Biochemist: How does the starting antibody Fv sit on its target, a DUF1871 family protein from Nitrosomonas?

Target: MNDSRSKILYRDLQEVRKLWNEWDPIGVCTPNNEDEYDSYLESTLLLLKQEATTAEIEDYLIFVIKDQMGFDDYSINKSNPNIFAHKLHDWYQNLKKEDQTYNLLSSFKKL

Starting design: VH: EVQLVESGGGLVQPGGSLRLSCAASGFTFSDSWMNWVRQAPGKGLEWVSYISLLGSSTYYADSVKGRFTISRDNAKNSLYLQMNSLRAEDTAVYYCARMTEPVRVFIKNYQEGYWGQGTLVTVSS VL: DIVMTQSPLSLPVTPGEPASISCRSSQSLQSVGDKNFLDWYLQKPGQSPQLLIYLASNRYSGVPDRFSGSGSGTDFTLKISRVEAEDVGVYYCMQNLKLPTFGQGTRLEIK

Modelled complex:
């Protein structure tokens, strides 16, 4: 069965994956390790779809690197989670603008 | 109203296999992480597994890792637990649950701790 | 694994009297924004568990105000200001900072 909502989610998750791998706060992304952050992509996209502020996105990113990855305060500050939060927010705002035809379709707006 | 209905429990011999199902309704299933939690007779609650929205991430308690597989079918609003190499210690009521995920703390619509009624799995010769 | 330890394991209470249940974690549950990833559940006889308290101190929708949660870090308390007959059951603390783990349960009984 074809679920257009799942296809849109999958497309968007691939872009979020690229952004996480570019940020790479652990510093482990290589051609042989591109899935290190895959467990955080769906949460990241959900935050963006729920119109999280940049501050709320940053709080989630700090939660992940501190409590899930074990970063100390020094490493948290060096990773610049605020910069990545702004990048995620800006990417999603541009995605909404580029998807104007999708926004005119009622099924996409109800997400 | 939110409903979670488990099925597929029963009596099975040690070393056997069983597949549990959970039918979900009353919410957008593909927007929820889903969990299995079990309770041995007369004992406490034990988290078993959870699965992300599209199934791209799956997690297991050490006690079941390598033997149990969680999966979902969003088109059918259904959650599954394939249980292989069953042991007597796996005897329990198994609950399908929509539990709070840590990410939900950062989303304004935090909640909805809904649990099904459970299905009994008995592993005995 | 974060080990959750409850006390007492059995709690007989006279109706109308207060009750207090302790939960201790092997690691701090405190994260970003002073959030403590500790939930309380009640399982009434013959029923599925139901959420009472989330993030250590927030009452879930429909939970009476005689229930309150407190604590931070590794030490948490659930209090019932005046126990009623309908409060009988087993109370569980659960952490979800990492993969979820439950305490052993506290059986509350009317004596």
């Amino acid at each position: 069965m074809n679920d257009s909502r799942s296809k849109i989610l999958y497309r968007d998750l691939q872009e979020v994956r690229k952004l996480w791998n570019e940020w790479d706060p652990i510093g482990v992304c290589t051609p042989n390790n591109e899935d290190e952050y895959d467990s955080y992509l769906e949460s990241t996209l959900l935050l963006l779809k729920q119109e999280a502020t940049t501050a709320e996105i940053e709080d989630y990113l700090i939660f992940v690197i501190k409590d899930q990855m074990g970063f100390d305060d020094y490493s948290i500050n060096k990773s610049n989670p605020n910069i990545f939060a702004h990048k995620l927010h800006d990417w999603y705002q541009n995605l909404k603008k580029e998807d104007q035809t999708y926004n005119l379709l009622s099924s996409f707006k109800k997400l | 109203e939110v409903q979670l209905v488990e099925s597929g429990g029963g009596l099975v011999q040690p070393g056997g296999s069983l597949r549990l199902s959970c039918a979900a309704s009353g919410f957008t299933f593909s927007d929820s992480w889903m969990n299995w939690v079990r309770q041995a007779p007369g004992k406490g609650l034990e988290w078993v597994s959870y699965i992300s929205l599209l199934g791209s991430s799956t997690y297991y308690a050490d006690s079941v890792k390598g033997r149990f597989t969680i999966s979902r079918d969003n088109a059918k609003n259904s959650l599954y637990l394939q249980m292989n190499s069953l042991r007597a210690e796996d005897t329990a009521v198994y609950y399908c649950a929509r539990m709070t995920e840590p990410v939900r703390v950062f989303i304004k619509n935090y909640q909805e701790g809904y649990w099904g009624q459970g299905t009994l799995v008995t592993v005995s010769s | 694994d974060i080990v959750m330890t409850q006390s007492p394991l059995s709690l007989p209470v006279t109706p109308g009297e207060p009750a207090s249940i302790s939960c201790r974690s092997s690691q701090s549950l405190q994260s970003v924004g002073d959030k403590n990833f500790l939930d309380w559940y009640l399982q009434k006889p013959g029923q599925s568990p139901q959420l009472l308290i989330y993030l250590a101190s927030n009452r879930y929708s429909g939970v009476p105000d005689r229930f309150s949660g407190s604590g931070s870090g590794t030490d948490f308390t659930l209090k019932i200001s005046r126990v009623e007959a309908e409060d009988v059951g087993v109370y569980y603390c659960m952490q979800n900072l990492k993969l979820p783990t439950f305490g052993q349960g506290t059986r509350l009984e009317i004596k």

Structural biologist: All structures and binding changes here are computed, and none is confirmed by measurement. With each chain numbered sequentially, heavy-chain CDR-H2 hydrogen-bonds to target Glu42, and CDR-H1 reaches target Arg5. CDR-H3 lies against the helices bearing target Leu47, Tyr60 and Phe63, while light-chain CDR-L1 meets target Phe63 and Asp67.

Biochemist: The first trial is heavy-chain S52F with light-chain S31N. The serines hydrogen-bond to target Glu42 and Asp67, respectively. True or false: this binds less well than the parent.

Structural biologist: False; predicted binding is about the same, so the parent stays. Both hydrogen bonds go, but the phenylalanine rests on target Ser39 and Glu42, and the asparagine on Phe63 and Asp67, which may compensate.

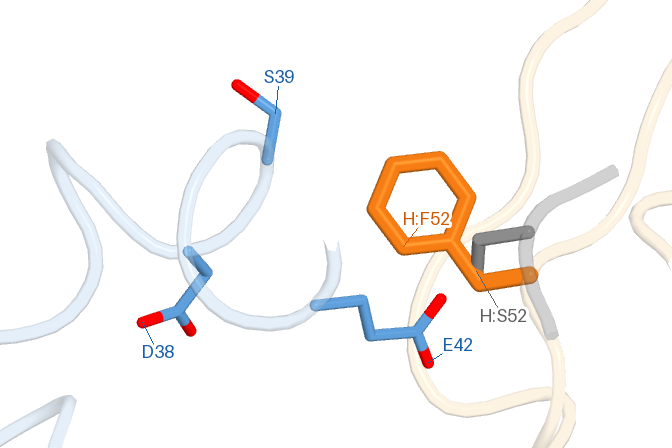
Heavy-chain S52F, old side chain gray and new orange, with target Asp38, Ser39 and Glu42 in blue. Each close-up shows one of several predicted models, with close polar atoms joined by dashes; the text follows the consensus of the predictions, so the two can differ.

Biochemist: Characterise heavy-chain D31S/V105L with light-chain L97Y. The aspartate forms a salt bridge with target Arg5, the valine has no lasting contact, and the leucine grazes target Phe63 and Gln68.

Structural biologist: Unfavourable: predicted binding suffers. The tyrosine meets target Phe63 and hydrogen-bonds to Asp67, the serine only brushes target Leu46, and the new leucine stays unengaged. The lost salt bridge or the tyrosine's bulk could be responsible.

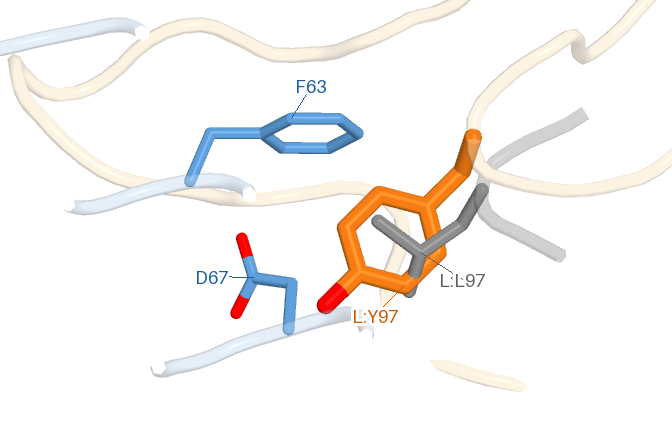
Light-chain L97Y with target Phe63 and Asp67.

Biochemist: I wonder how light-chain F37V/L97I affects recognition. Its Phe37 lies against target Phe63, which its Leu97 grazes.

Structural biologist: Modelled recognition looks essentially the same. Neither replacement keeps a steady contact, and light-chain Ser31 loses its bond to target Asp67, suggesting these contacts are dispensable.

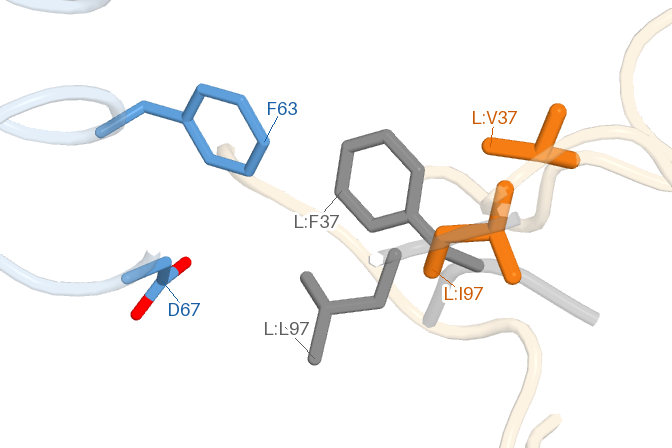
Light-chain F37V/L97I with target Phe63 and Asp67.

Biochemist: Does heavy-chain F106N with light-chain S31D cost us anything? The phenylalanine sits against target Asp59, Tyr60 and Phe63, and the serine bonds to Asp67.

Structural biologist: Yes, predicted binding drops sharply, and no reliable pose emerges. Asparagine probably cannot replace a ring among aromatic neighbours, and the aspartate may repel target Asp67.

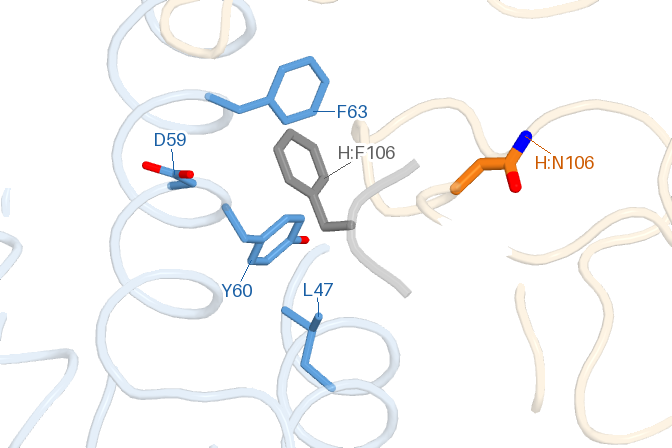
Heavy-chain F106N laid onto the parent's pose, with target Leu47, Asp59, Tyr60 and Phe63.

Biochemist: Is heavy-chain F106T/K108E worth pursuing? It replaces that same ring and a lysine that skims target Glu56.

Structural biologist: No, it is predicted to bind far worse, and its placement is uncertain. Again, the likely causes are lost aromatic packing and added negative charge near an acidic surface.

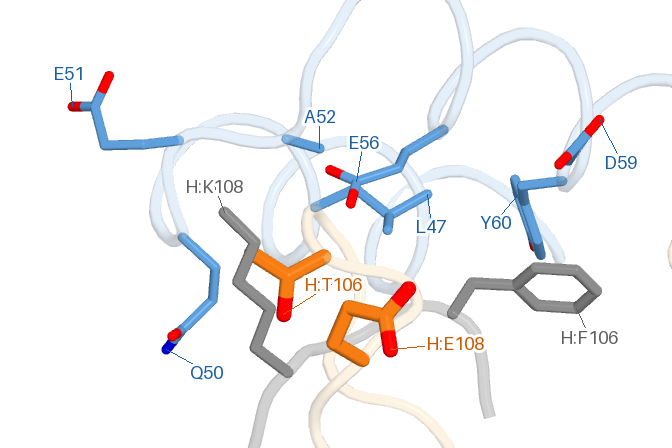
Heavy-chain F106T/K108E laid onto the parent's pose, with target Glu56, Asp59 and Tyr60.

Biochemist: What's the verdict on heavy-chain L53N/P102Y/I107L? The leucine contacts target Glu42, also through a backbone hydrogen bond; the proline meets Phe63, and the isoleucine Leu47 and Gln50.

Structural biologist: Unfavourable, with much weaker predicted binding. Three packing sites change together, and without a trustworthy pose the cause is unresolved.

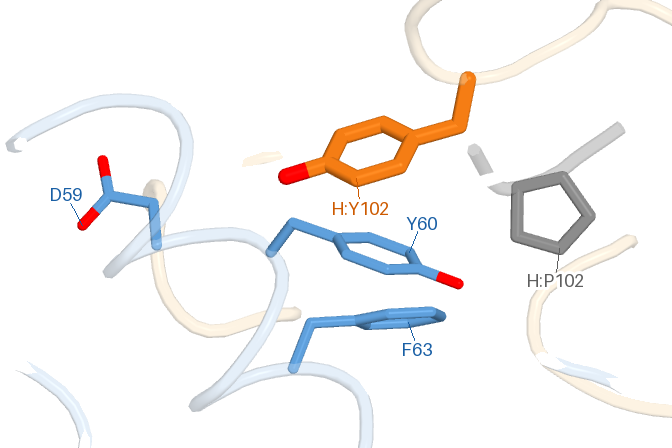
Heavy-chain P102Y laid onto the parent's pose, with target Asp59, Tyr60 and Phe63.

Biochemist: Take heavy-chain S52L/Y59D with light-chain S31G. The serines bond to target Glu42 and Asp67, and the tyrosine brushes target Ser39. True or false: binding weakens.

Structural biologist: True, predicted binding is far weaker, with no dependable pose. Both serines are replaceable in the first trial, so suspicion falls on the added acid or a glycine-loosened loop.

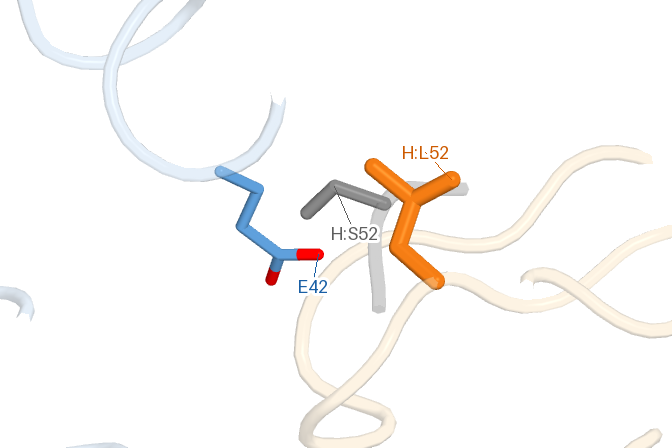
Heavy-chain S52L with target Glu42.

Biochemist: Characterise heavy-chain S52E/V103M/F106Y. The serine bonds to target Glu42, the valine meets Ser43 and Tyr60, and the phenylalanine covers Asp59, Tyr60 and Phe63.

Structural biologist: Neutral: computed binding is about unaltered. Tyrosine keeps the ring's contacts, and methionine additionally reaches target Tyr40, Phe63 and Gln68. Target Glu42 trades a hydrogen bond from heavy-chain Ser56 for one from heavy-chain Trp33. The extra packing may offset repulsion between the two glutamates.

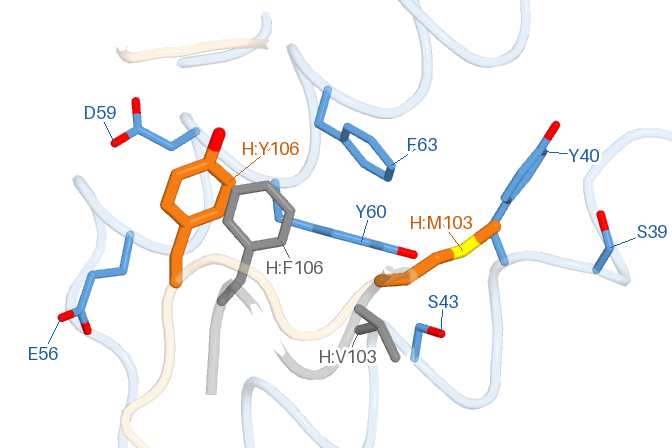
Heavy-chain V103M/F106Y with target Tyr40, Ser43, Tyr60 and Phe63.

Biochemist: How is recognition affected by heavy-chain D31S/F106Y with light-chain L97Y? The original residues respectively pair with target Arg5, cover its aromatic patch and graze its Phe63.

Structural biologist: Predicted recognition suffers, and the pose is uncertain. F106Y is tolerated in the preceding trial, which points toward the other two substitutions, both shared with the second trial.

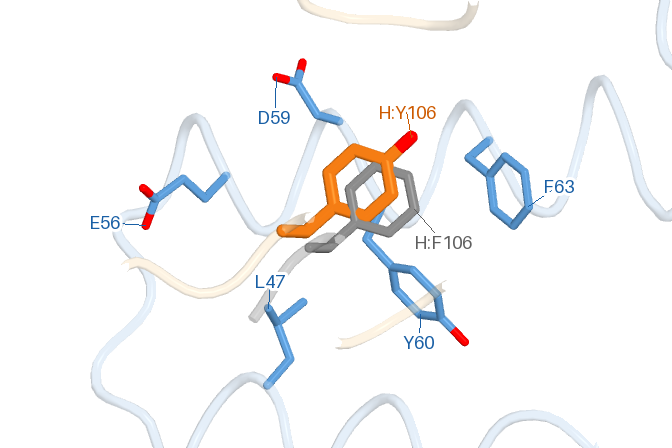
Heavy-chain F106Y with target Asp59, Tyr60 and Phe63.

Biochemist: Does heavy-chain F106K/N109S cost us anything? The ring lies on target Tyr60 and Phe63, while the asparagine just reaches Gln50.

Structural biologist: Yes, a great deal of predicted binding, and no convincing pose remains. Lysine might complement the nearby acids, but apparently cannot stand in for a flat aromatic face.

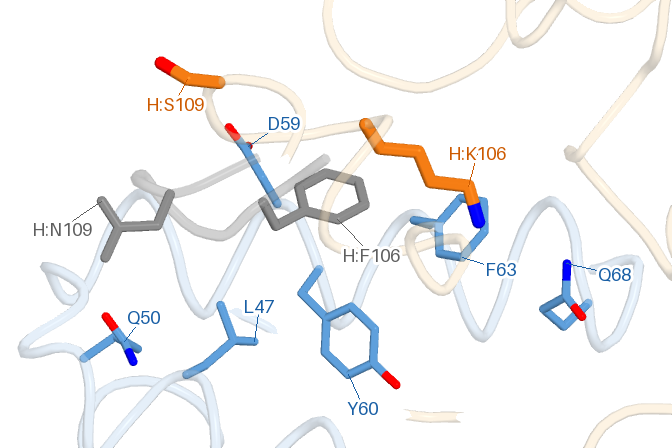
Heavy-chain F106K/N109S laid onto the parent's pose, with target Gln50, Asp59, Tyr60 and Phe63.

Biochemist: Is heavy-chain G55P/E101D worth pursuing? The glycine skims target Glu42, and the glutamate has no steady partner on the target.

Structural biologist: Yes, it is predicted to bind better and becomes the parent. Neither new residue adds contacts, but heavy-chain Asp31 and Leu53 now lean on target Leu46, and heavy-chain Leu54 on target Glu42. Proline may stiffen the CDR-H2 turn, though neither substitution is isolated.

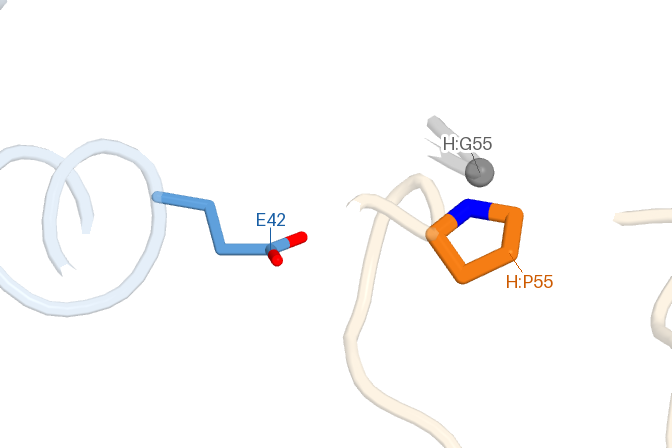
Heavy-chain G55P with target Glu42.

Biochemist: What's the verdict on heavy-chain D31T with light-chain L29V? The aspartate now rests on target Leu46, and the light-chain leucine makes no stable contact.

Structural biologist: Favourable: predicted binding improves, and both carry forward. Threonine keeps the contact, and valine adds none. An uncharged, methyl-bearing residue may suit target Leu46 better, but the contacts alone don't explain the gain.

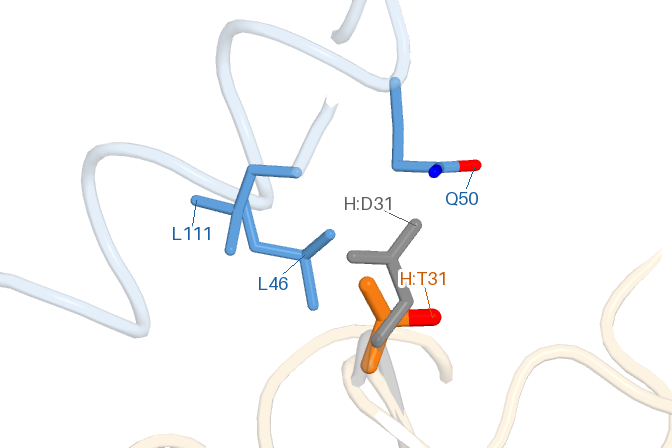
Heavy-chain D31T with target Leu46, Gln50 and Leu111.

Biochemist: In heavy-chain F106W/N109S/Q111P, only the phenylalanine starts with steady contacts, to target Asp59, Tyr60 and Phe63. True or false: this binds less well than the parent.

Structural biologist: False; it is predicted to bind better and becomes the parent. Tryptophan meets the same residues, plausibly covering them more fully. The serine and proline remain unengaged but could help by shaping the loop.

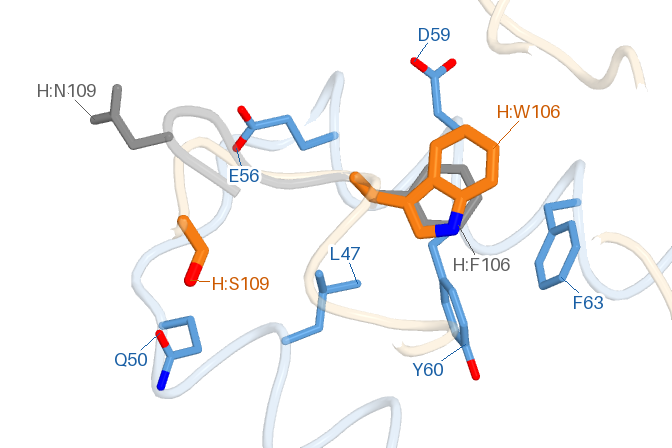
Heavy-chain F106W/N109S with target Gln50, Asp59, Tyr60 and Phe63.

Biochemist: Characterise heavy-chain L53G/S56T/S57H. The first two positions press against target Glu42 and hydrogen-bond to it; the third brushes Ser39 and Glu42.

Structural biologist: Unfavourable: modelled binding suffers. The hydrogen bonds survive, and histidine adds one to the backbone of target Ser39. However, the first two positions stop packing against Glu42, and heavy-chain Trp33 loses target Ser43 and Leu46, so lost packing probably outweighs the new bond.

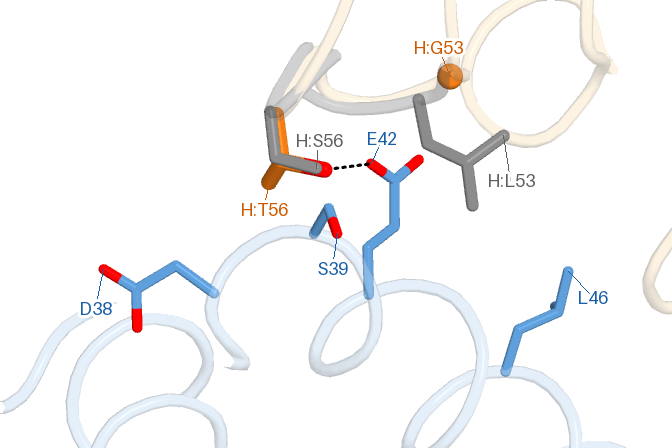
Heavy-chain L53G/S56T with target Ser39, Glu42 and Leu46.

Biochemist: I wonder about recognition with heavy-chain S56P and light-chain L97Y. The serine holds target Glu42 through backbone and side chain, and the leucine now lies against target Phe63 and Asp67.

Structural biologist: Predicted recognition suffers badly, leaving no reliable pose. Proline has neither an amide hydrogen nor a hydroxyl to offer Glu42, a likely cause, though L97Y may contribute.

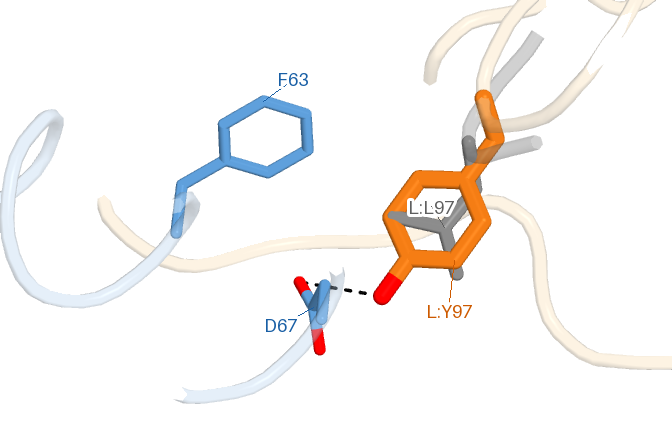
Light-chain L97Y with target Phe63 and Asp67.

Biochemist: Does heavy-chain L54P with light-chain S31N/V32I cost anything? The leucine's backbone bonds to target Glu42, the serine bonds to Asp67, and the valine nestles against Asp59, Ile62 and Phe63.

Structural biologist: Yes, the predicted loss is large, and the pose is unresolved. Proline would again remove a backbone donor to Glu42, and isoleucine might crowd the valine's site.

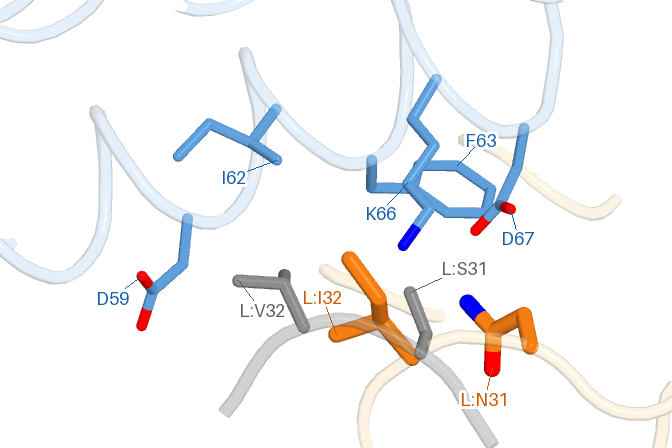
Light-chain S31N/V32I with target Asp59, Ile62, Phe63 and Asp67.

Biochemist: Is heavy-chain P102R/V103I/W106F worth pursuing? The proline grazes target Tyr60 and Phe63, the valine meets Ser43, Leu46 and Leu47, and the tryptophan covers Asp59, Tyr60 and Phe63.

Structural biologist: No, it is expected to bind worse. Arginine meets target Phe63 and bonds to Gln68, isoleucine trades target Leu46 for Tyr60, and phenylalanine keeps tryptophan's partners. That fits a preference for the larger ring without proving it.

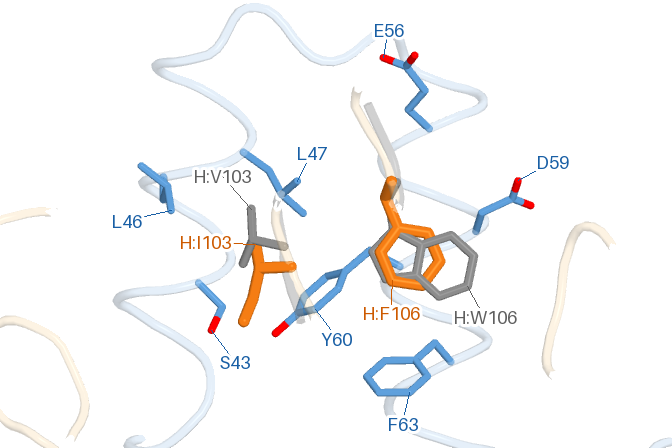
Heavy-chain V103I/W106F with target Ser43, Leu47, Tyr60 and Phe63.

Biochemist: Which design is best overall?

Structural biologist: The one carrying heavy-chain D31T/G55P/E101D/F106W/N109S/Q111P and light-chain L29V. It is predicted to bind far better than the start, with moderate confidence in its interface.

Final design: VH: EVQLVESGGGLVQPGGSLRLSCAASGFTFSTSWMNWVRQAPGKGLEWVSYISLLPSSTYYADSVKGRFTISRDNAKNSLYLQMNSLRAEDTAVYYCARMTDPVRVWIKSYPEGYWGQGTLVTVSS VL: DIVMTQSPLSLPVTPGEPASISCRSSQSVQSVGDKNFLDWYLQKPGQSPQLLIYLASNRYSGVPDRFSGSGSGTDFTLKISRVEAEDVGVYYCMQNLKLPTFGQGTRLEIK

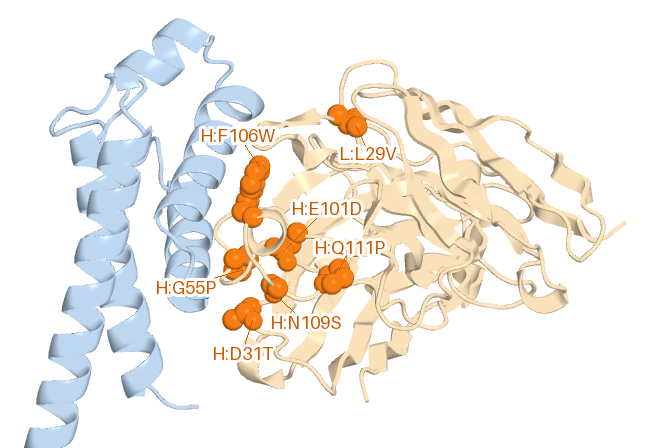
The final complex, target pale blue and binder pale orange, with side chains that differ from the start as orange spheres.

Biochemist: What does this target want from a binder?

Structural biologist: The predictions favour an aromatic residue at heavy-chain 106, probably tryptophan, against target Asp59, Tyr60 and Phe63. They also favour hydrogen-bond donors around target Glu42, supplied by heavy-chain Ser52 and Ser56 and the backbone at 53, 54 and 56, although Ser52 can be replaced.

Nonpolar surfaces fill out the interface: heavy-chain Thr31, Trp33 and Val103 around target Leu46, heavy-chain Ile107 by target Ala52, and light-chain Val32 and Leu97 on target Phe63. Substitutions with little direct contact may help by shaping loops.

Since substitutions come in groups, individual blame is tentative. Still, the predictions argue against losing the ring at heavy-chain 106, replacing heavy-chain Leu53 with glycine or asparagine, and putting tyrosine at light-chain 97. Proline fits at heavy-chain 55, but is best kept out of 54 and 56, whose backbones hold target Glu42.